# Substitutions in a nanobody against a TsaA-like domain-containing protein

Target, a TsaA-like domain-containing protein: MSSFAVTPIGTVENERTDVQHSDNWGAVRSTIVIDERFGEACLQGLEDFSHVEVLFIFDQLPELDDYREPRPNRGRPDLPPVGIFAGRGPRRPNRIGSTCCAIEFVRGRELTVVGLDAVSGTPVVDLKPVMAEFLPVNVSQPEWVSRLMSEYFKP

Starting nanobody: QVQLVESGGGLVQAGGSLRLSCAASGFTSNIKVVAWFRRAPGKEREFVAAIRWDTGYPFYTDSVKGRFTISRDHAKNTVSLQMNSLRPEDTAVYYCAAAERKSSAESKFKYWGQGTRVTVSA

Predicted complex (target, then binder):
Amino acid sequence: MSSFAVTPIGTVENERTDVQHSDNWGAVRSTIVIDERFGEACLQGLEDFSHVEVLFIFDQLPELDDYREPRPNRGRPDLPPVGIFAGRGPRRPNRIGSTCCAIEFVRGRELTVVGLDAVSGTPVVDLKPVMAEFLPVNVSQPEWVSRLMSEYFKP
Amino acid sequence: QVQLVESGGGLVQAGGSLRLSCAASGFTSNIKVVAWFRRAPGKEREFVAAIRWDTGYPFYTDSVKGRFTISRDHAKNTVSLQMNSLRPEDTAVYYCAAAERKSSAESKFKYWGQGTRVTVSA
């Protein structure tokens, strides 16, 4: 099995520094500062989109030592055990986070977004505009997800 | 028709304060951002501060953070720039501008005022 190196393209700046505060992301404003090697025009055009998908690494949290055993999300006993890929928790292989965020403002190499569930200092590895053609239709989910997510994107 | 009229410019000593005002009229629902730009003698016009028209959330260029405050008053259709701790390098003509895009790029600003002069003496 081959591996690949991924180099961050930028860094998250916001006021959330506590990795143990895991809810209330809905009104969090973050500025993603893109590395200067991409030039001052790297974000040009994003101001015409309502949302951007941010791909980032949960670098401040350790991986699990074993991914084979189902676990309840957040260790909550009221949630069913599920396999590692049936959840979105940060302690996963490669620790990749992926969140669609509302675009607030674009300034040179700085992109301000709302709703990014990453603490300050988090490395960003990619940005993609949200295009309607990529949105799934008829989405459904198990009831326990609603309990898990009830406070996650609340302000 | 969208119109922007600046006021409040003048002469002030270094360390002093000024408050600029921008009276807006004719805004459509497409206006996203109102901003202040400035042009110093012999220099190109540069971004100073912006405010989201819908939320009132502000953005600043680095050199004015902590010294300048942009605000809006929806009831009066005005945007203000409170400029504190002024320095001689803040000397410029200040322009109010509005954009239908969520950007600080000058080229994205469709509507412009005539400008108000600010002079900061040593």
């Amino acid at each position: 099995m081959s591996s690949f190196a991924v180099t961050p393209i930028g860094t998250v700046e916001n006021e959330r520094t506590d990795v143990q505060h895991s809810d209330n992301w809905g009104a969090v404003r973050s500025t993603i500062v893109i590395d200067e090697r991409f030039g001052e025009a790297c974000l040009q055009g994003l101001e015409d989109f309502s949302h951007v998908e941010v791909l980032f690494i949960f670098d401040q949290l350790p991986e699990l030592d074993d991914y084979r055993e189902p676990r309840p999300n957040r260790g909550r006993p009221d949630l069913p055990p599920v396999g590692i890929f049936a959840g979105r928790g940060p302690r996963r292989p490669n620790r990749i986070g992926s969140t669609c965020c509302a675009i607030e403002f674009v300034r040179g190499r700085e992109l301000t977004v709302v709703g990014l569930d990453a603490v300050s200092g988090t490395p960003v590895v990619d940005l993609k505009p949200v295009m309607a053609e990529f949105l799934p239709v008829n989405v459904s989910q198990p009831e326990w997800v609603s309990r898990l997510m009830s406070e996650y994107f609340k302000p | 028709q969208v119109q922007l009229v600046e006021s409040g410019g003048g002469l002030v000593q270094a360390g002093g304060s000024l408050r600029l005002s921008c009276a807006a009229s004719g805004f459509t629902s497409n206006i996203k951002v109102v901003a202040w730009f400035r042009r110093a003698p012999g220099k190109e016009r540069e971004f100073v501060a912006a405010i989201r028209w819908d939320t009132g959330y502000p953005f600043y260029t680095d050199s004015v953070k902590g010294r300048f405050t942009i605000s809006r008053d929806h009831a009066k259709n005005t945007v203000s720039l409170q400029m504190n701790s002024l320095r001689p390098e803040d000397t410029a003509v200040y322009y109010c501008a509005a954009a239908e895009r969520k950007s600080s790029a000058e080229s994205k600003f469709k509507y412009w005022g005539q400008g108000t002069r600010v002079t900061v003496s040593a």

The site centers on the target strand from Ile103 to Arg107, with helical Glu47 and Asp48 nearby. Nanobody residues Val33, Phe47, Ala50 and Phe59 gather around target Phe105, while CDR3 residues Lys102 and Ser104 form backbone-to-backbone hydrogen bonds with target Val106.

All structures and outcomes here are model predictions, not experimental findings. Each design is compared with the reference, the best design so far. Numbering is sequential along each chain, and residues belong to the nanobody unless marked as the target's.

## Design 1: Arg52 to Leu, Arg101 to Ser

Arg52 in CDR2 hydrogen-bonds to the backbone of target Glu104, and Arg101 in CDR3 forms a salt bridge with target Asp48. What happens with leucine and serine in their places?

Result: The pair is predicted to stabilize the complex, and this design becomes the reference. Leu52 rests against target Glu104, while Ser101 touches target Glu47 and hydrogen-bonds to target Asp48. A small hydroxyl group may be enough for this acidic patch.

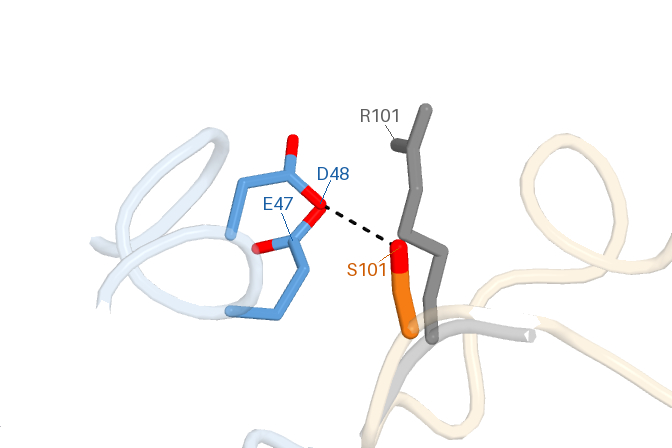
Arg101 to Ser beside target Glu47 and Asp48, with the old side chain gray, the new one orange and target residues blue. Here and below, any dashes link polar atoms that lie close in one sampled model; the description keeps to bonds found in a majority of the models.

## Design 2: Ser101 to Phe, Lys102 to Asn

Ser101 bonds to target Asp48, and Lys102 lies along target Glu104 and Phe105. How do phenylalanine and asparagine compare?

Result: Predicted affinity is far lower, and the nanobody cannot be placed reliably. A bulky ring beside the acids, a shorter side chain at 102, or both could be responsible.

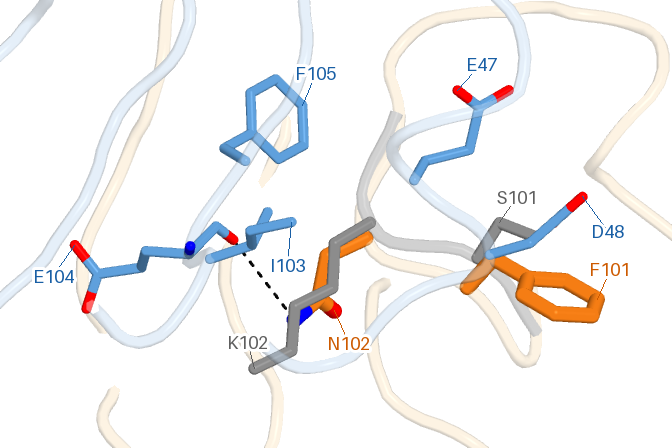
Ser101 to Phe and Lys102 to Asn near target Glu47, Asp48 and Glu104.

## Design 3: Ala50 to Met, Lys102 to Leu

Ala50 in CDR2 and Lys102 both touch target Phe105. What do methionine and leucine do here?

Result: The predicted effect is strongly negative, with no dependable binding geometry. Methionine may crowd the target ring, and leucine lacks lysine's reach and charge.

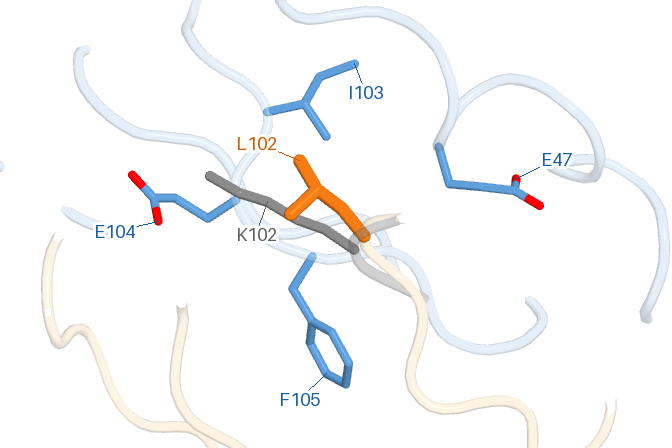
Lys102 to Leu near target Glu47, Glu104 and Phe105.

## Design 4: Tyr57 to Arg, Lys102 to Tyr

Tyr57 in CDR2 leans on target Arg29, and Lys102 follows the target strand. What if they become arginine and tyrosine?

Result: This design comes out far behind in the prediction, its placement uncertain. Repulsion from target Arg29 and a poorly fitting ring at 102 are both plausible.

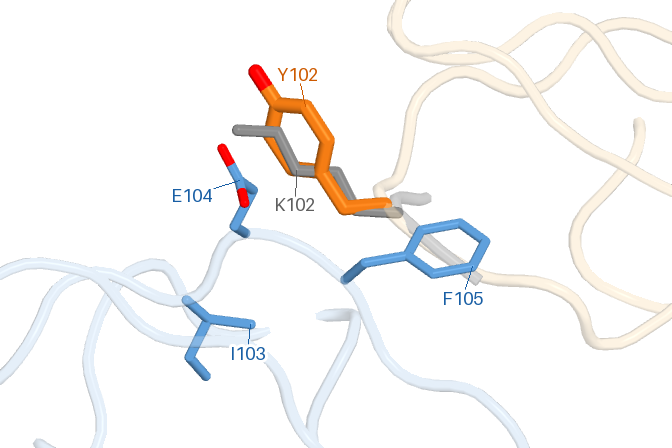
Lys102 to Tyr beside target Ile103, Glu104 and Phe105.

## Design 5: Ser101 to Ile, Ser103 to Thr

Both CDR3 serines touch target Glu47, and Ser101 also bonds to target Asp48. How do branched isoleucine and threonine fare?

Result: The pair is predicted to be deleterious. Thr103 gains a hydrogen bond to the backbone of target Val106, but Ile101 cannot bond to target Asp48, and Val33 leaves target Phe105. The losses seem to outweigh the gain.

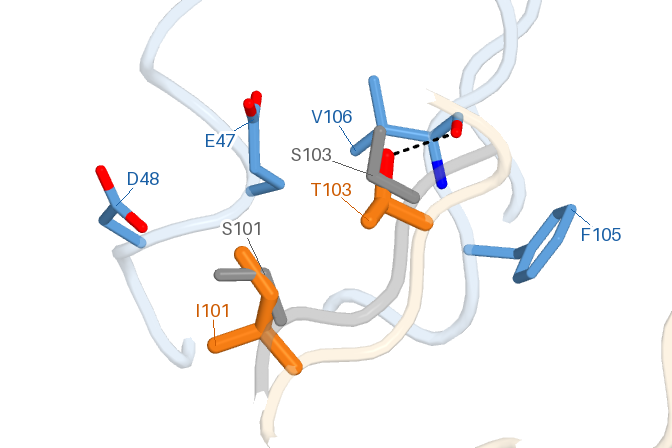
Ser101 to Ile and Ser103 to Thr near target Glu47, Asp48 and Val106.

## Design 6: Leu52 to Asn, Ser104 to Trp

Leu52 contacts target Glu104, while Ser104 sits against target Phe105 and Arg107. What follows from asparagine and tryptophan?

Result: They are predicted to destabilize the complex greatly, and no clear pose emerges. Tryptophan may be too large where the backbones meet, though Asn52 could contribute.

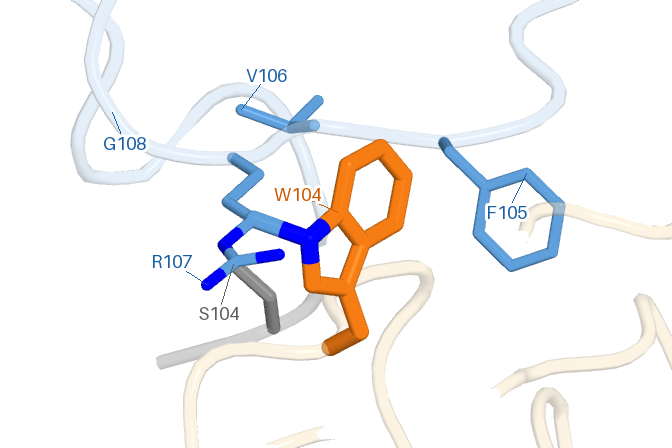
Ser104 to Trp beside target Phe105 through Gly108.

## Design 7: Ser103 to Asp

Ser103 lies against target Glu47. What does aspartate do there?

Result: Predicted affinity is much lower, and the interface is left undefined. The likely cause is repulsion between the new carboxylate and target Glu47.

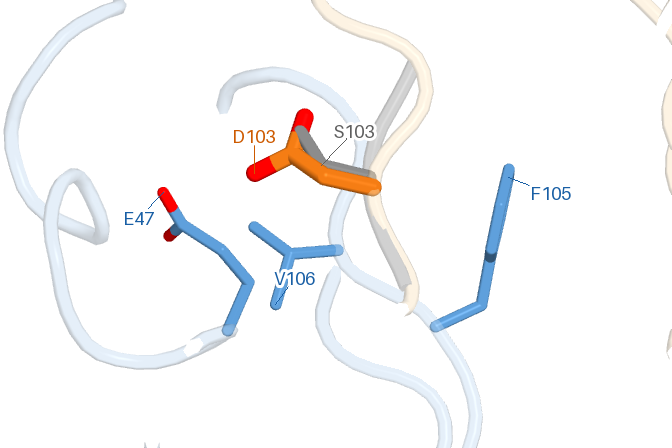
Ser103 to Asp near target Glu47, Phe105 and Val106.

## Design 8: Leu52 to Arg, Tyr57 to Gln

Leu52 touches target Glu104, and Tyr57 touches target Arg29. What happens when arginine returns alongside a glutamine?

Result: The predicted effect is positive, making this the reference. Arg52 again bonds to the backbone of target Glu104. Gln57 touches that residue and hydrogen-bonds to target Arg29, while Lys102 bonds to the backbone of target Phe49 and Ile103. This richer polar network probably helps.

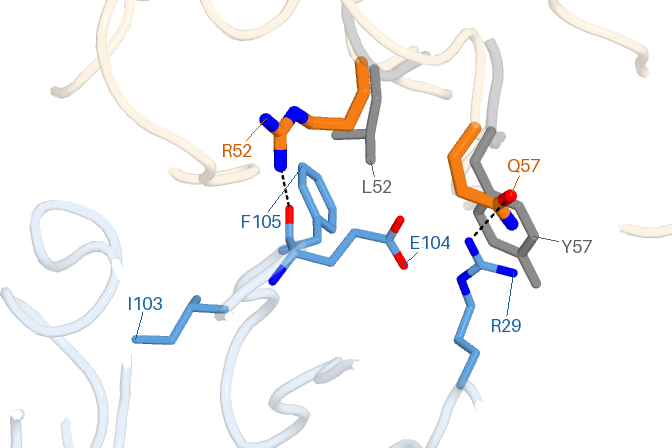
Leu52 to Arg and Tyr57 to Gln near target Arg29 and Glu104.

## Design 9: Ser101 to Gly, Ser103 to Thr

Ser101 bonds to target Asp48, and Ser103 meets target Glu47. How do glycine and threonine compare?

Result: The design comes out behind in the prediction. Thr103 keeps its contact, but Gly101 only grazes the two acids. Design 5 also removes the hydroxyl at 101 and introduces Thr103, so either change could explain both outcomes.

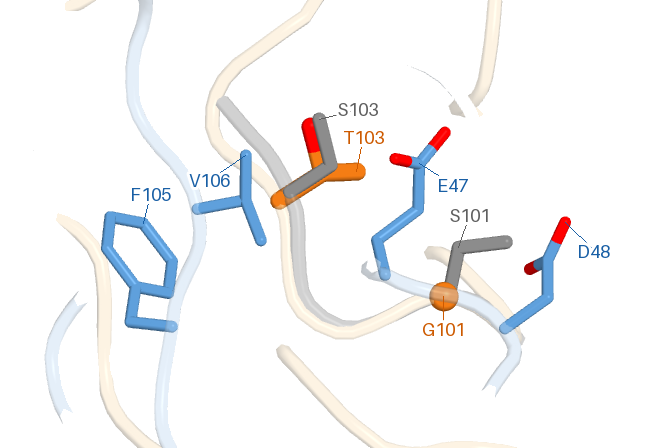
Ser101 to Gly and Ser103 to Thr near target Glu47 and Asp48.

## Design 10: Val33 to Gly, Phe59 to Ile

Val33 in CDR1 touches target Phe105, and Phe59 in CDR2 covers target Glu104, Phe105 and Thr112. What do glycine and isoleucine change?

Result: The pair is predicted to be highly deleterious, leaving no trustworthy pose. Shrinking both side chains probably opens the hydrophobic cradle around target Phe105.

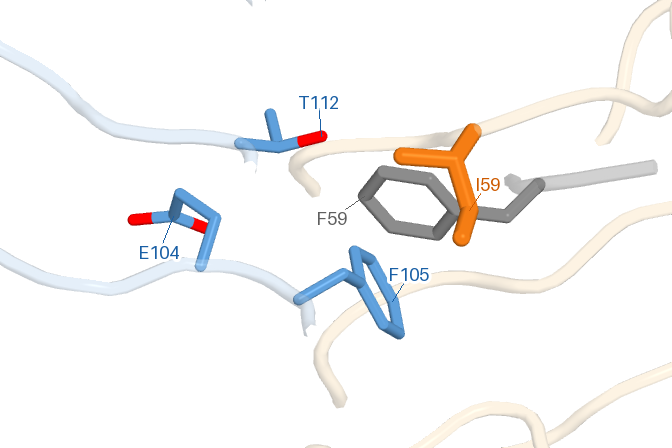
Phe59 to Ile beside target Glu104, Phe105 and Thr112.

## Design 11: Lys102 to Val

Lys102 contacts target Glu47, Ile103 and Glu104 and bonds to the backbone of target Phe49 and Ile103. What happens with valine?

Result: Predicted affinity is lower. Val102 makes backbone hydrogen bonds with target Glu47 and Val106 and touches target Phe105. However, lysine's side-chain bonds disappear, as does the bond from Ser101 to target Asp48, which likely explains the cost.

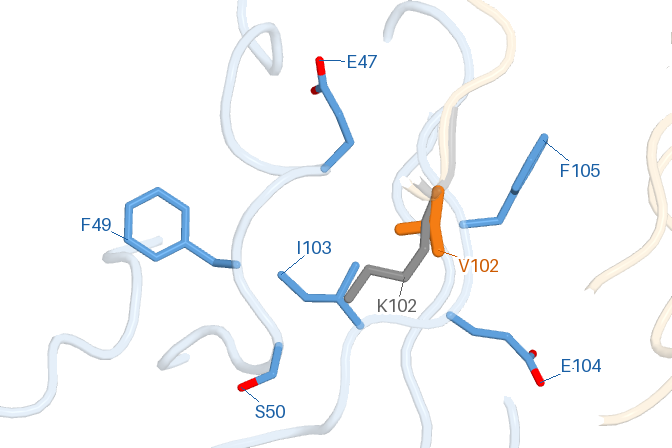
Lys102 to Val near target Glu47, Phe49, Ile103 and Phe105.

## Design 12: Lys102 to Thr

Lys102 reaches the backbone of target Phe49 and Ile103. How does threonine, shaped like valine but polar, fare instead?

Result: The predicted effect is strongly negative. Thr102 bonds to the backbone of target Glu47 and Val106 but loses the same hydrogen bonds as valine. It also lacks valine's contact with target Phe105, perhaps explaining the larger penalty.

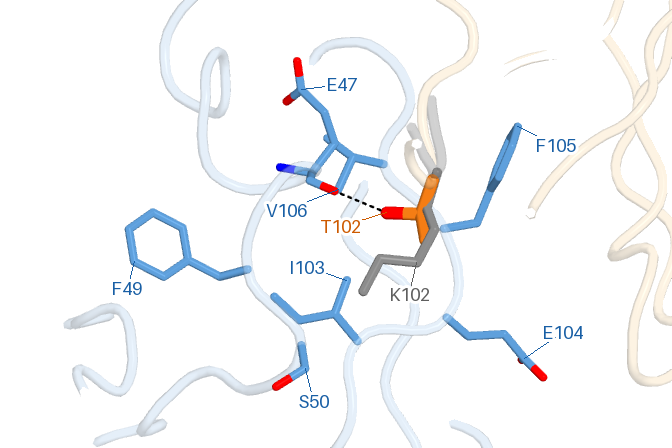
Lys102 to Thr near target Glu47, Phe49, Ile103 and Val106.

## Design 13: Lys102 to His, Ser103 to Lys

Lys102 bonds to the target backbone, and Ser103 adjoins target Glu47. What if histidine takes position 102 and lysine takes 103?

Result: The design falls far behind in the prediction, without a settled pose. A neighboring lysine apparently cannot stand in for Lys102, and may itself crowd the site.

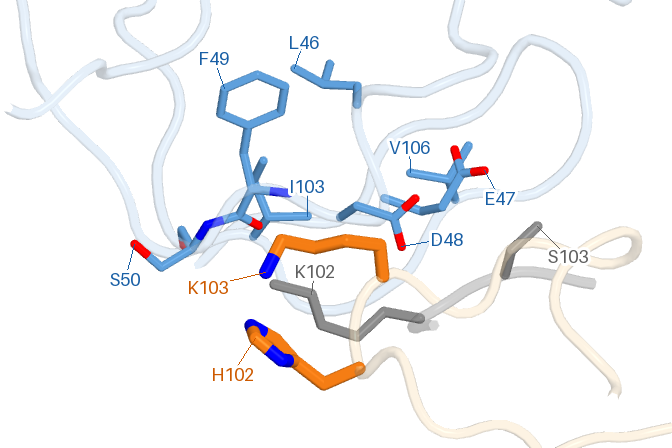
Lys102 to His and Ser103 to Lys, laid onto the earlier design's pose, near target Glu47, Phe49 and Ile103.

## Design 14: Ser104 to Met

Ser104 pairs with the backbone of target Val106 and touches target Phe105 and Arg107. What is methionine's effect?

Result: It is predicted to destabilize the complex severely, and no reliable arrangement appears. Together with design 6, this suggests little room at position 104.

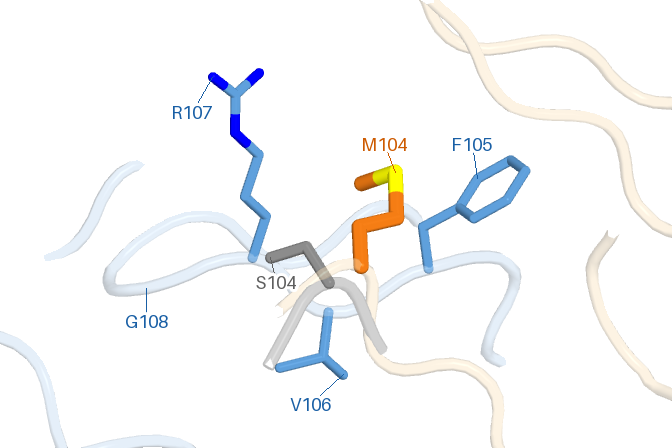
Ser104 to Met beside target Phe105 through Gly108.

## Design 15: Phe109 to Tyr

Phe109 in CDR3 makes no lasting contact with the target. What does tyrosine's added hydroxyl do?

Result: The substitution is predicted to be beneficial and joins the reference. Tyr109 has no consistent target partner either, so the contacts do not explain the gain.

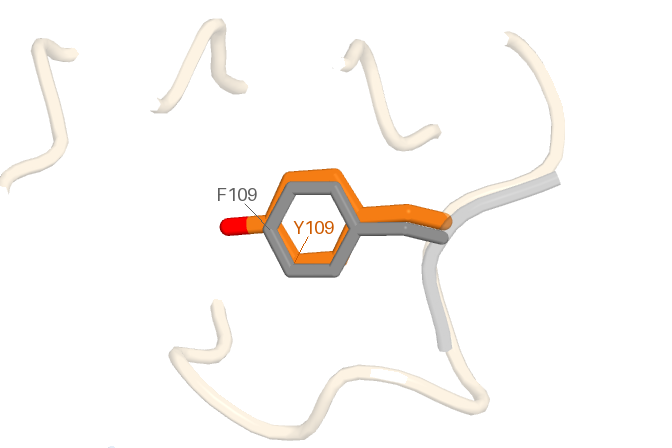
Phe109 to Tyr, with no target residue close enough to draw.

## Design 16: Arg52 to Asn, Phe59 to Tyr

Arg52 bonds to the backbone of target Glu104, and Phe59 lies against target Glu104, Phe105 and Thr112. How do asparagine and tyrosine compare?

Result: Predicted affinity is lower. Asn52 keeps the backbone bond and Tyr59 hydrogen-bonds to target Glu104, but positions 57 and 59 stop packing against that residue. The extra bond may not repay the looser fit.

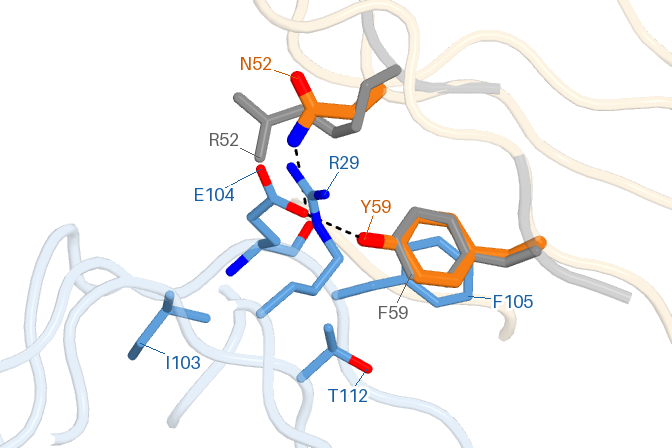
Arg52 to Asn and Phe59 to Tyr near target Glu104, Phe105 and Thr112.

## Design 17: Arg52 to Leu

Arg52 holds the backbone of target Glu104. What does leucine do as the only substitution?

Result: The predicted effect is negative. Leu52 touches target Glu104 without a hydrogen bond, and Val33, Gln57 and Lys102 lose interactions with target Phe105, Glu104 and Phe49, respectively. Arginine seems to support the surrounding interface. This hints that Ser101 drives the gain in design 1, although the backgrounds differ.

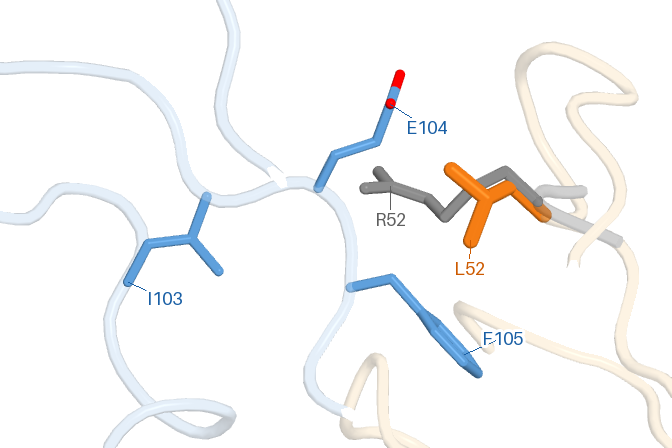
Arg52 to Leu beside target Ile103, Glu104 and Phe105.

## The final design: Tyr57 to Gln, Arg101 to Ser, Phe109 to Tyr

Design 15 is the best overall. It comes out far ahead of the start in the prediction, with a confidently modelled interface.

Final nanobody: QVQLVESGGGLVQAGGSLRLSCAASGFTSNIKVVAWFRRAPGKEREFVAAIRWDTGQPFYTDSVKGRFTISRDHAKNTVSLQMNSLRPEDTAVYYCAAAESKSSAESKYKYWGQGTRVTVSA

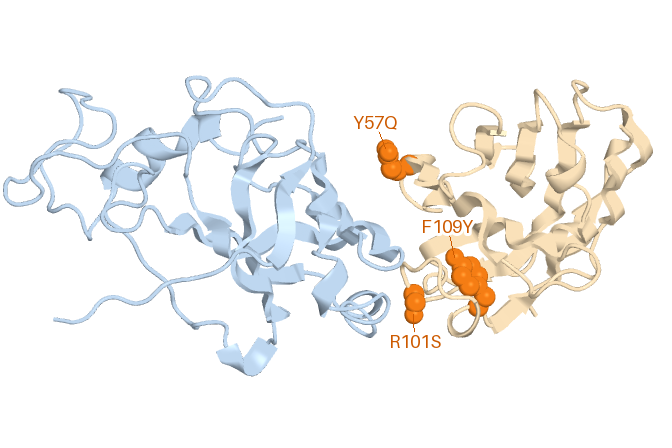
The final complex, with the target pale blue, the nanobody pale orange and side chains that differ from the start as orange spheres.

## What this target wants

The predictions favor a hydrophobic cradle for target Phe105, formed by Val33, Phe47, Ala50 and Phe59. Beside it, they favor hydrogen-bonding side chains: Arg52 for the backbone of target Glu104, together with Gln57 for target Arg29.

In CDR3, they favor a long lysine at 102 that can reach the target backbone, small serines at 101, 103 and 104, and tyrosine at 109. They argue against replacing Lys102, placing an acid at 103 or adding bulk at 104. Shrinking Val33 and Phe59 together is also strongly disfavored.